Scientist: The target is mycothiol-dependent maleylpyruvate isomerase metal-binding domain-containing protein: MDAPTPCSEMPLRALVAHIGGLAQAFRAAADKEFGPLTDTPPEPDTPLSPGWRTEYPRFLAELAESWRDPAAWTGMTRAGGIDLPGEVAGSVALAEVVIHGWDVALATGQNYDCDAATAHACLQHLSQFDTGGTEGMFGPAVPVPDDAPAIDRIAGLSGRDPEWSPR

The starting minibinder is: QSLLDKFSKKGFPGYDFFAMIVSALERWEEAQKNGKKYKGFGDLSLEEQIDILVKAINNFRNNILSELIEKFDDDDDDDKKKKKKKR

Structure prediction before any mutation:
């Protein structure tokens, strides 16, 4: 769990804790269950819950079920202490799941497989932002050919090297 | 808004999360001002957007996270002793 990840210098343990926090926050956002889960921004030193091996798969199952409800995609909700439309939260949730899924897969020697529709939707989401350059979110974008696979373009737009390896 | 000034730590995924939310909200607000539909997933129906997000979550849970749990199962070493890579 001290292995490095494509997410900058973040060790795998810290990344998994971050994902667990996001799963809970976006599940509450989908249900419009306002409280600490929707109101608390992510913190840099969030410890990995001792029960994460059981809890985080359950949190992800609950997340998926909550976003099946069309009501999650309408109206206003909150995540990270920010008020936002449900459809916006859904788009951000997709990007977080894909990008951090890729991070974990590469850090653990797995292939990251996602279908073309998912990869293209995530790429469409990221392409609407100025994700590269001096003020880009993720850090400087890594150049990737326009005809590269969508997942490699997603990695590049998110400041990751598509050929990253744990070494 | 000085989003980046509030979260100056490079590589902190909370910074990326926060910046993405703000940027996506700005795109949504621009669409509303112009009387246009927000296209976070592109030109997809709600049903298609739901299917995509749910599938992505389940792919991570069933494939990526489950493999991670199997590899780093330090508290349940019975499987670690066998190294079967299942569970």
């Amino acid at each position: 769990m001290d292995a490095p990840t494509p997410c900058s210098e973040m060790p795998l343990r810290a990344l998994v804790a971050h994902i667990g926090g996001l799963a809970q926050a976006f599940r509450a956002a989908a249900d419009k269950e306002f409280g600490p889960l929707t109101d608390t921004p992510p913190e840099p030193d969030t410890p990995l819950s001792p029960g994460w091996r059981t809890e985080y798969p359950r949190f992800l199952a609950e997340l998926a079920e909550s976003w099946r409800d069309p009501a999650a995609w309408t109206g206003m909700t909150r995540a990270g202490g920010i008020d936002l439309p449900g459809e916006v939260a859904g788009s951000v949730a997709l990007a977080e799941v894909v990008i951090h899924g890729w991070d974990v897969a590469l850090a653990t020697g797995q292939n990251y497989d996602c279908d073309a529709a998912t990869a293209h939707a995530c790429l469409q989401h990221l392409s609407q932002f100025d994700t590269g350059g001096t003020e880009g979110m993720f850090g400087p974008a890594v150049p990737v050919p326009d005809d590269a696979p969508a997942i490699d373009r997603i990695a590049g737009l998110s400041g990751r090297d598509p050929e990253w390896s744990p070494r | 808004q000085s989003l980046l000034d509030k979260f100056s730590k490079k590589g902190f995924p909370g910074y990326d999360f926060f910046a993405m939310i703000v940027s996506a909200l700005e795109r949504w607000e621009e669409a509303q001002k112009n009387g246009k539909k927000y296209k976070g997933f592109g030109d997809l129906s709600l049903e298609e957007q739901i299917d995509i997000l749910v599938k992505a979550i389940n792919n991570f849970r069933n494939n990526i996270l489950s493999e991670l749990i199997e590899k780093f199962d330090d508290d349940d070493d019975d499987d670690k002793k066998k190294k079967k890579k299942k569970r």

Colleague: All structures and outcomes here are computed rather than measured, so real binding may differ.

Scientist: True or false: with Asp16 to Arg, Phe60 to Leu and Glu67 to Asp, predicted binding falls below that of the parent sequence.

Colleague: False; it is predicted to bind about as well, so the parent sequence stays. Arg16 gains a salt bridge to target Glu9, and Asp67 a hydrogen bond to target Gln110. Leu60 reaches target Val97 but loses Ile19, Gly101 and Val104. Gains and losses may cancel.

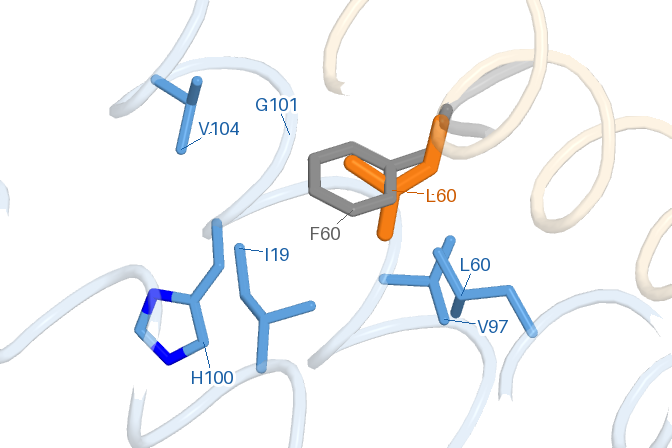
Binder Phe60 to Leu, old side chain gray and new orange, with target residues including Ile19, Val97 and Val104 in blue. Only one of the repeated predictions is pictured each time, with dashes for its possible hydrogen bonds; a bond that most other predictions lack is treated as absent in the text.

Scientist: In your opinion, does Phe41 to Leu push the binder's affinity up or down?

Colleague: Neither, the prediction suggests, and it isn't kept. In this loop, leucine loses target Trp73 and Gly90 but still covers Ser91, Leu94 and Ala121, which apparently suffices.

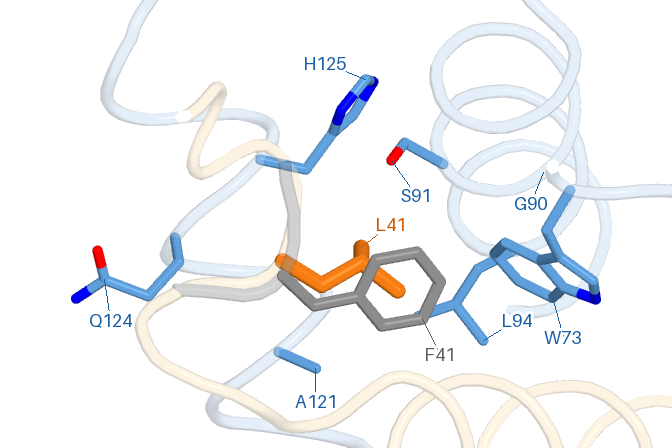
Binder Phe41 to Leu beside target Trp73, Leu94 and Ala121.

Scientist: Good or bad for binding: Met20 to Phe, Leu25 to Ile, Ile50 to Val and Leu53 to Ile?

Colleague: Neither, as modelled, so none carries forward. Phe20 trades target Met137 for Glu96 and Leu126, Ile25 stays against target Leu84, Val50 loses target Pro70, and Ile53 trades target Ala93 for Gly90. All remain hydrophobic, perhaps merely redistributing the packing.

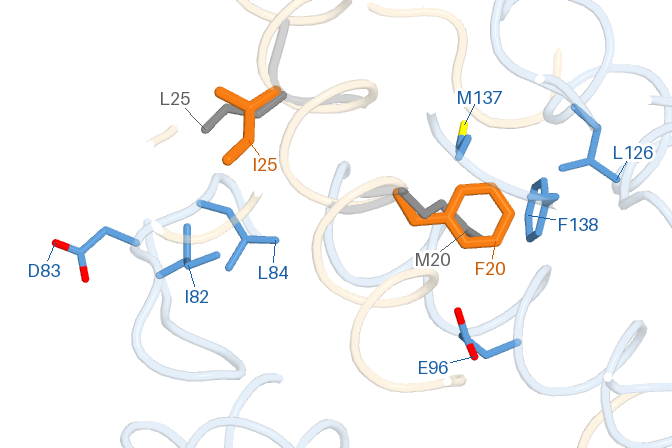
Binder Met20 to Phe and Leu25 to Ile near target Leu84, Glu96 and Leu126.

Scientist: Do Met20 to His, Ile52 to Val, Asn63 to Asp and Ile64 to Val make the binder less effective?

Colleague: No, more effective in the prediction, and this mutant becomes the parent sequence. His20, in the first helix, still rests against target Val92 and Phe129 while adding hydrogen bonds to Glu96 and His125. A polar ring plausibly suits this partly polar pocket, though it isn't tested alone. Val52 loses target Leu94; the other changes preserve their contacts.

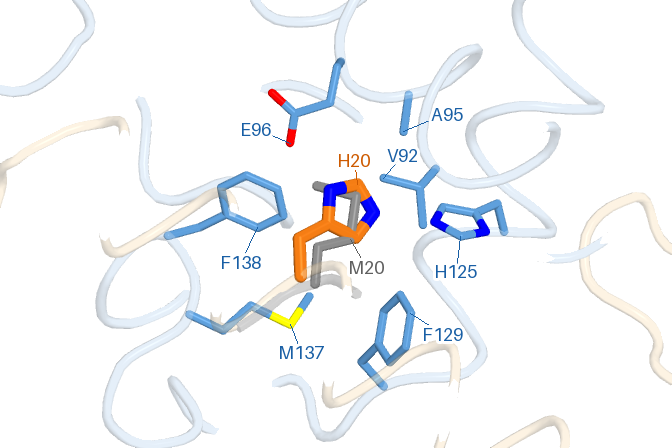
Binder Met20 to His among target Val92, Glu96, His125 and Phe129.

Scientist: Classify the mutant with Gly14 to Leu, Phe17 to Leu, Val22 to Trp and Lys85 to Ser: affinity-enhancing, affinity-reducing or neutral?

Colleague: Neutral, by prediction, and it is set aside. Leu14 and Trp22 firm up glancing contacts with target Pro42 and Ile82, possibly offset by Leu17 giving up target Leu22 and Pro42 for His18. Binder position 85 has no lasting contact either way.

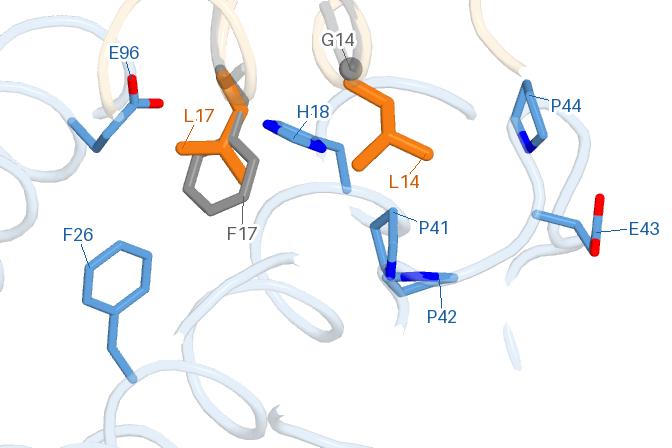
Binder Phe17 to Leu and Gly14 to Leu near target His18, Phe26 and Pro42.

Scientist: True or false: Asp73 to Pro changes binding very little.

Colleague: True, as computed, so Asp73 stays. Proline removes this loop's salt bridge to target Arg53, but new backbone hydrogen bonds to that arginine may compensate.

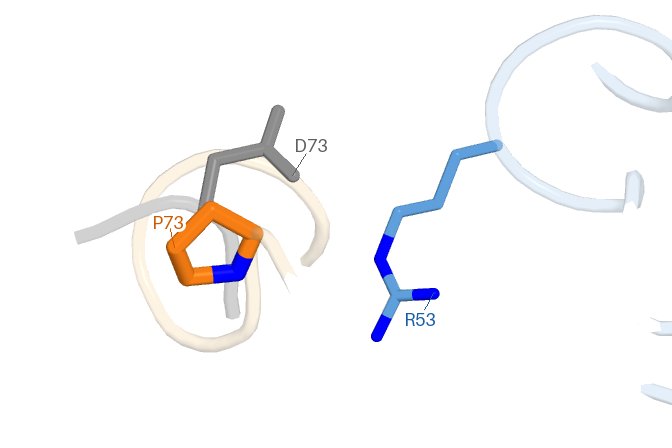
Binder Asp73 to Pro beside target Arg53.

Scientist: True or false: with His20 to Asn, Leu44 to Val, Asn59 to Tyr and Arg61 to Trp, the binder no longer matches the parent sequence.

Colleague: True; predicted binding weakens, and the changes are dropped. Asn20 preserves the hydrogen bonds but loses packing against target Glu96, His125 and Phe129, suggesting that the ring's bulk matters too. The others could contribute: Val44 loses a faint contact with target Ala121, Tyr59 adds packing around target Tyr112, and Trp61 keeps arginine's partners.

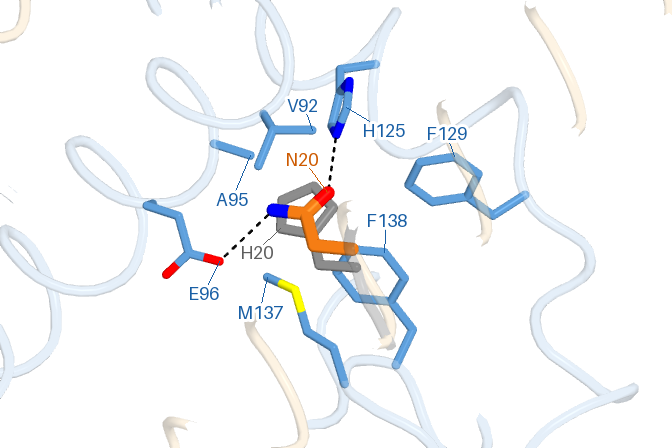
Binder His20 to Asn among target Glu96, His125 and Phe129.

Scientist: Would you say His20 to Val, Phe60 to Gln, Ile69 to Met and Phe72 to Ile push affinity up or down?

Colleague: Down, in the prediction, so the parent sequence stands. Val20 cannot make histidine's hydrogen bonds, and polar Gln60 touches only target Val97, abandoning the hydrophobic patch around Ile19 and Val104. Either loss could be responsible, while Met69 and Ile72 retain the old contacts.

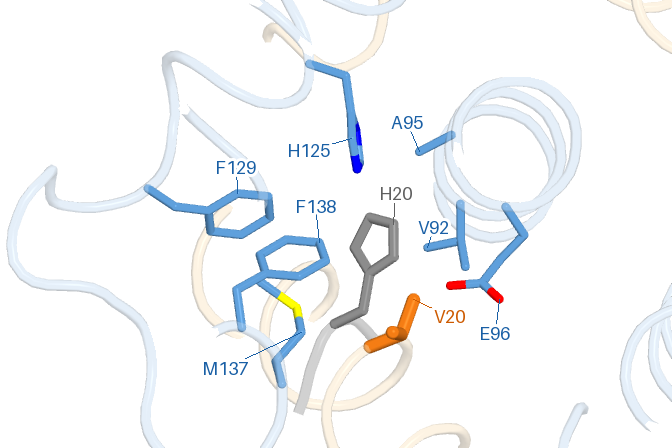
Binder His20 to Val near target Val92, Glu96 and Met137.

Scientist: Good or bad for binding: Asp16 to Arg, Lys55 to Arg and Phe72 to Tyr?

Colleague: Good, as predicted binding goes, and all three enter the parent sequence. Arg16 forms a salt bridge with target Glu9 and hydrogen bonds to the target backbone at Gly136 and Phe138. Arg55 pairs with target Asp115, which lysine only grazes. Tyr72 adds target Leu12 and a backbone hydrogen bond with Arg53. Charge pairing may help, but no single change can take the credit.

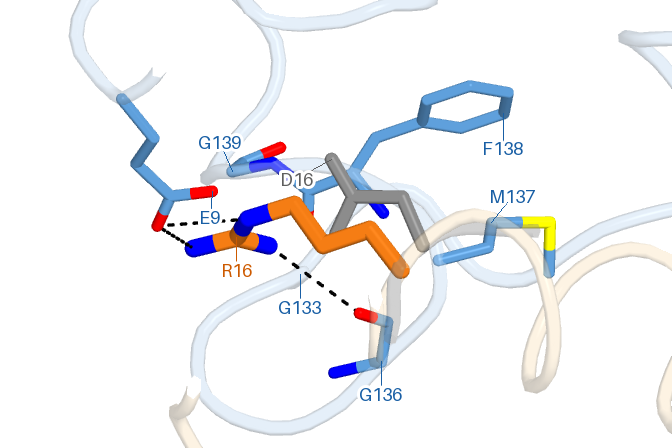
Binder Asp16 to Arg beside target Glu9, Gly136 and Phe138.

Scientist: Does Arg16 to Glu render the binder less effective?

Colleague: No, about equally effective as modelled, and Arg16 stays. Glutamate loses the salt bridge and hydrogen bonds, so these seem dispensable. New contacts may compensate, including a salt bridge between binder Lys9 and target Asp45.

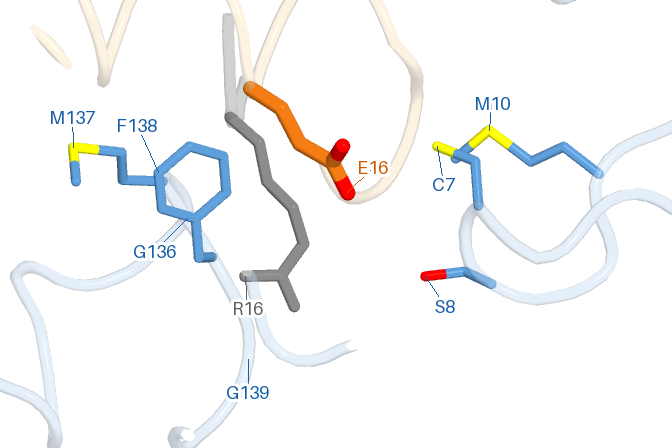
Binder Arg16 to Glu near target Ser8, Gly136 and Met137.

Scientist: How would you classify Ala24 to Ser: affinity-enhancing, affinity-reducing or neutral?

Colleague: Affinity-enhancing, by prediction, and it joins the parent sequence. Local contacts don't explain why: alanine rests against target Phe129, whereas serine only brushes it and its neighbours. Elsewhere, binder Phe7 replaces Phe17 against target Pro42, and binder Lys9 engages target Pro44 and Asp45, but those shifts also accompany the neutral Glu16 mutant.

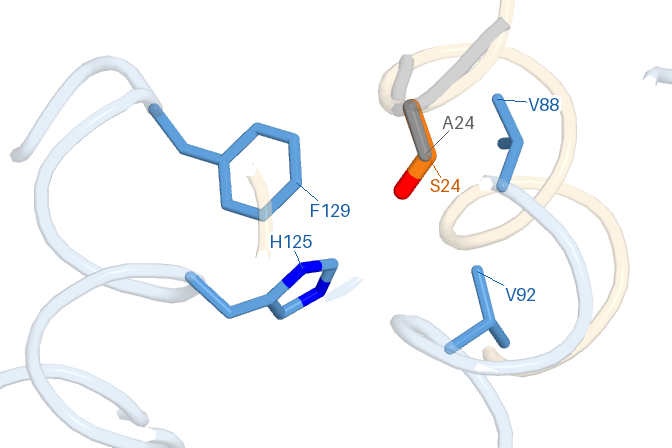
Binder Ala24 to Ser near target Val88, Val92, His125 and Phe129.

Scientist: True or false: Arg27 to Ala, Ile50 to Val, Arg55 to Leu and Phe60 to Asn together change binding very little.

Colleague: False; computed binding deteriorates, and none is kept. Ala27 and Leu55 forfeit salt bridges to target Glu135 and Asp115, and Val50 loses target Pro70. Asn60 exchanges the ring's packing for a hydrogen bond to the backbone of target Val97. Lost charge pairing and lost hydrophobic burial may both contribute.

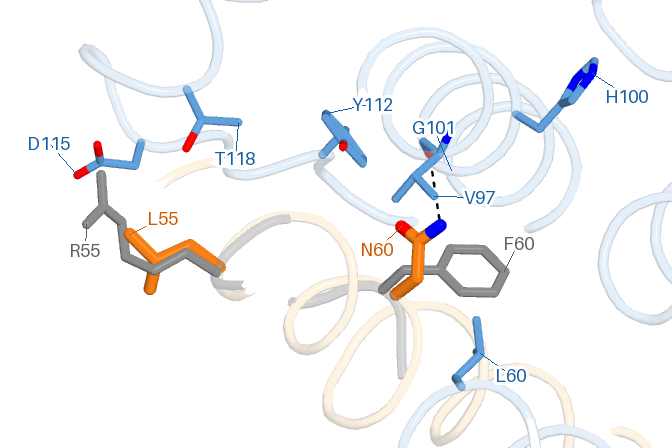
Binder Phe60 to Asn and Arg55 to Leu near target Val97, Gly101 and Asp115.

Scientist: True or false: with Ile50 to Arg, Phe60 to Leu and Lys71 to Met, binding falls short of the parent sequence's.

Colleague: True, it is expected to bind less well and is discarded. Arg50 hydrogen-bonds to the backbone of target Arg68 but loses Pro70, and Met71 loses the hydrogen bond to target Thr108. Leu60 again covers less of its patch, although it also appears in a neutral mutant, so it may not be the cause.

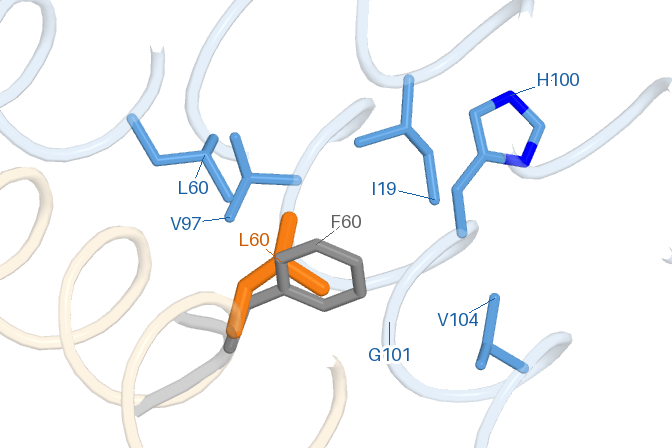
Binder Phe60 to Leu among target Ile19, Leu60, Val97 and Val104.

Scientist: What's your view on Lys9 to Ser: affinity up or down?

Colleague: Predicted affinity goes down, so Lys9 stays. Lysine lies against target Pro44 and forms a salt bridge with Asp45, while short, uncharged serine holds neither. As the only change, it suggests that reach and positive charge matter in this loop.

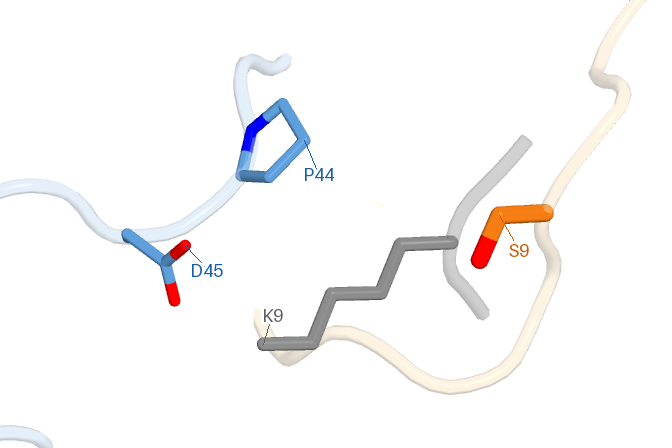
Binder Lys9 to Ser beside target Pro44 and Asp45.

Scientist: Good or bad for binding: Phe12 to Lys, Ala19 to Val, Phe41 to Leu and Glu67 to Asp?

Colleague: Bad, according to the prediction, and the parent sequence remains. Lys12 gives up the ring's packing along target Pro42, Glu43 and Pro44, and binder Phe7 and Lys9 also let go of that loop. This seems the likeliest cause, since Val19 and Asp67 keep their partners and Leu41 alone is neutral in the starting design.

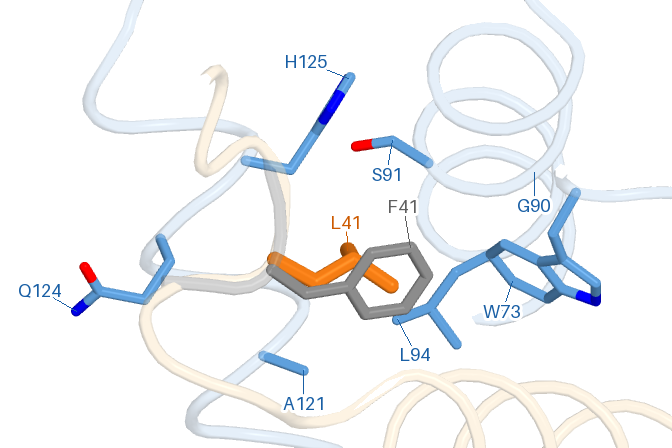
Binder Phe41 to Leu near target Trp73, Ser91 and Ala121.

Scientist: Do Pro13 to Phe, Arg16 to Glu, Ile57 to Val and Asp78 to Glu make the binder less effective?

Colleague: Yes, less effective as modelled, so they are dropped. Phe13 and Val57 touch more of the target, and Glu78 stays clear of it. However, Glu16 now sits near the like charge of target Glu96, and binder Lys9 loses its salt bridge. Repulsion and a disturbed loop may outweigh the added packing.

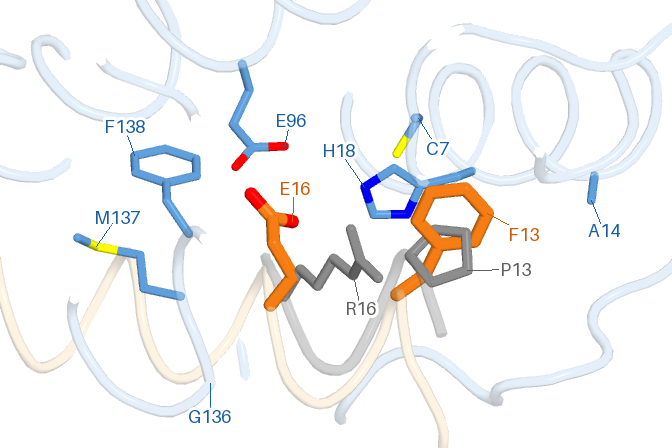
Binder Pro13 to Phe and Arg16 to Glu near target Cys7, His18 and Glu96.

Scientist: Classify Phe41 to Leu alone in this parent sequence: affinity-enhancing, affinity-reducing or neutral?

Colleague: Neutral in the prediction, so Phe41 stays. Leucine keeps target Trp73, Ser91 and Leu94 and trades Gly90 for Ala121, suggesting that this site needs no aromatic ring.

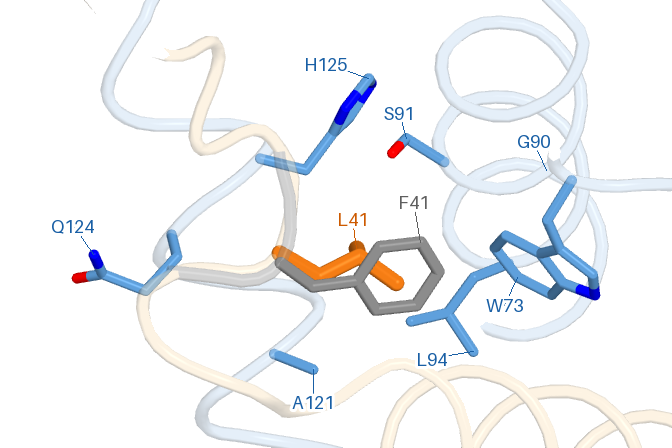
Binder Phe41 to Leu among target Trp73, Gly90, Leu94 and Ala121.

Scientist: Which design is best overall?

Colleague: The one carrying Asp16 to Arg, Met20 to His, Ala24 to Ser, Ile52 to Val, Lys55 to Arg, Asn63 to Asp, Ile64 to Val and Phe72 to Tyr. It has a confidently modelled interface and is predicted to bind far better than the start: QSLLDKFSKKGFPGYRFFAHIVSSLERWEEAQKNGKKYKGFGDLSLEEQIDVLVRAINNFRNDVLSELIEKYDDDDDDDKKKKKKKR

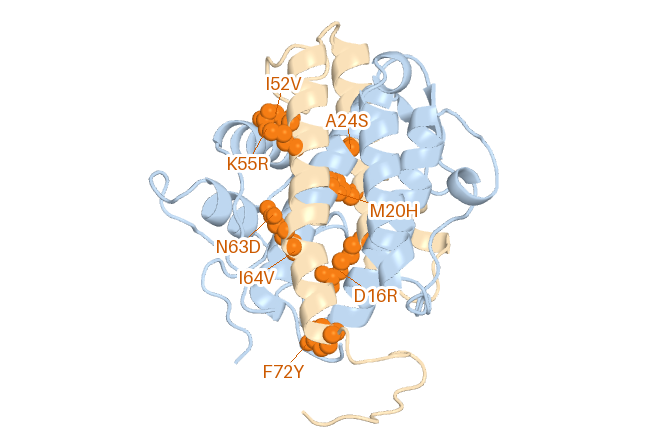
The final complex, target pale blue and binder pale orange, with side chains that differ from the start as orange spheres.

Scientist: So what does this target want from a binder?

Colleague: The predictions favor hydrophobic packing along both binder helices, with polar groups where the target offers partners. In the first helix, they favor His20, which both packs and hydrogen-bonds with target Glu96 and His125, and Ser24, for unclear reasons. In the second, binder Ile50, Leu53, Ile57 and Phe60 cover largely nonpolar surface, Arg55 meets target Asp115, and Tyr72 reaches target Leu12, though none is tested alone.

Against the target loop from Pro42 to Asp45, they favor a long, positive side chain at binder position 9 and probably a ring at 12. Binder position 41 accepts leucine or phenylalanine, and 16 can tolerate either charge, although an acid close to target Glu96 looks risky. They disfavor serine at binder position 9 and, on evidence from combined changes only, small residues at 20, polar ones at 60, and removing the positive charges at 27 and 55.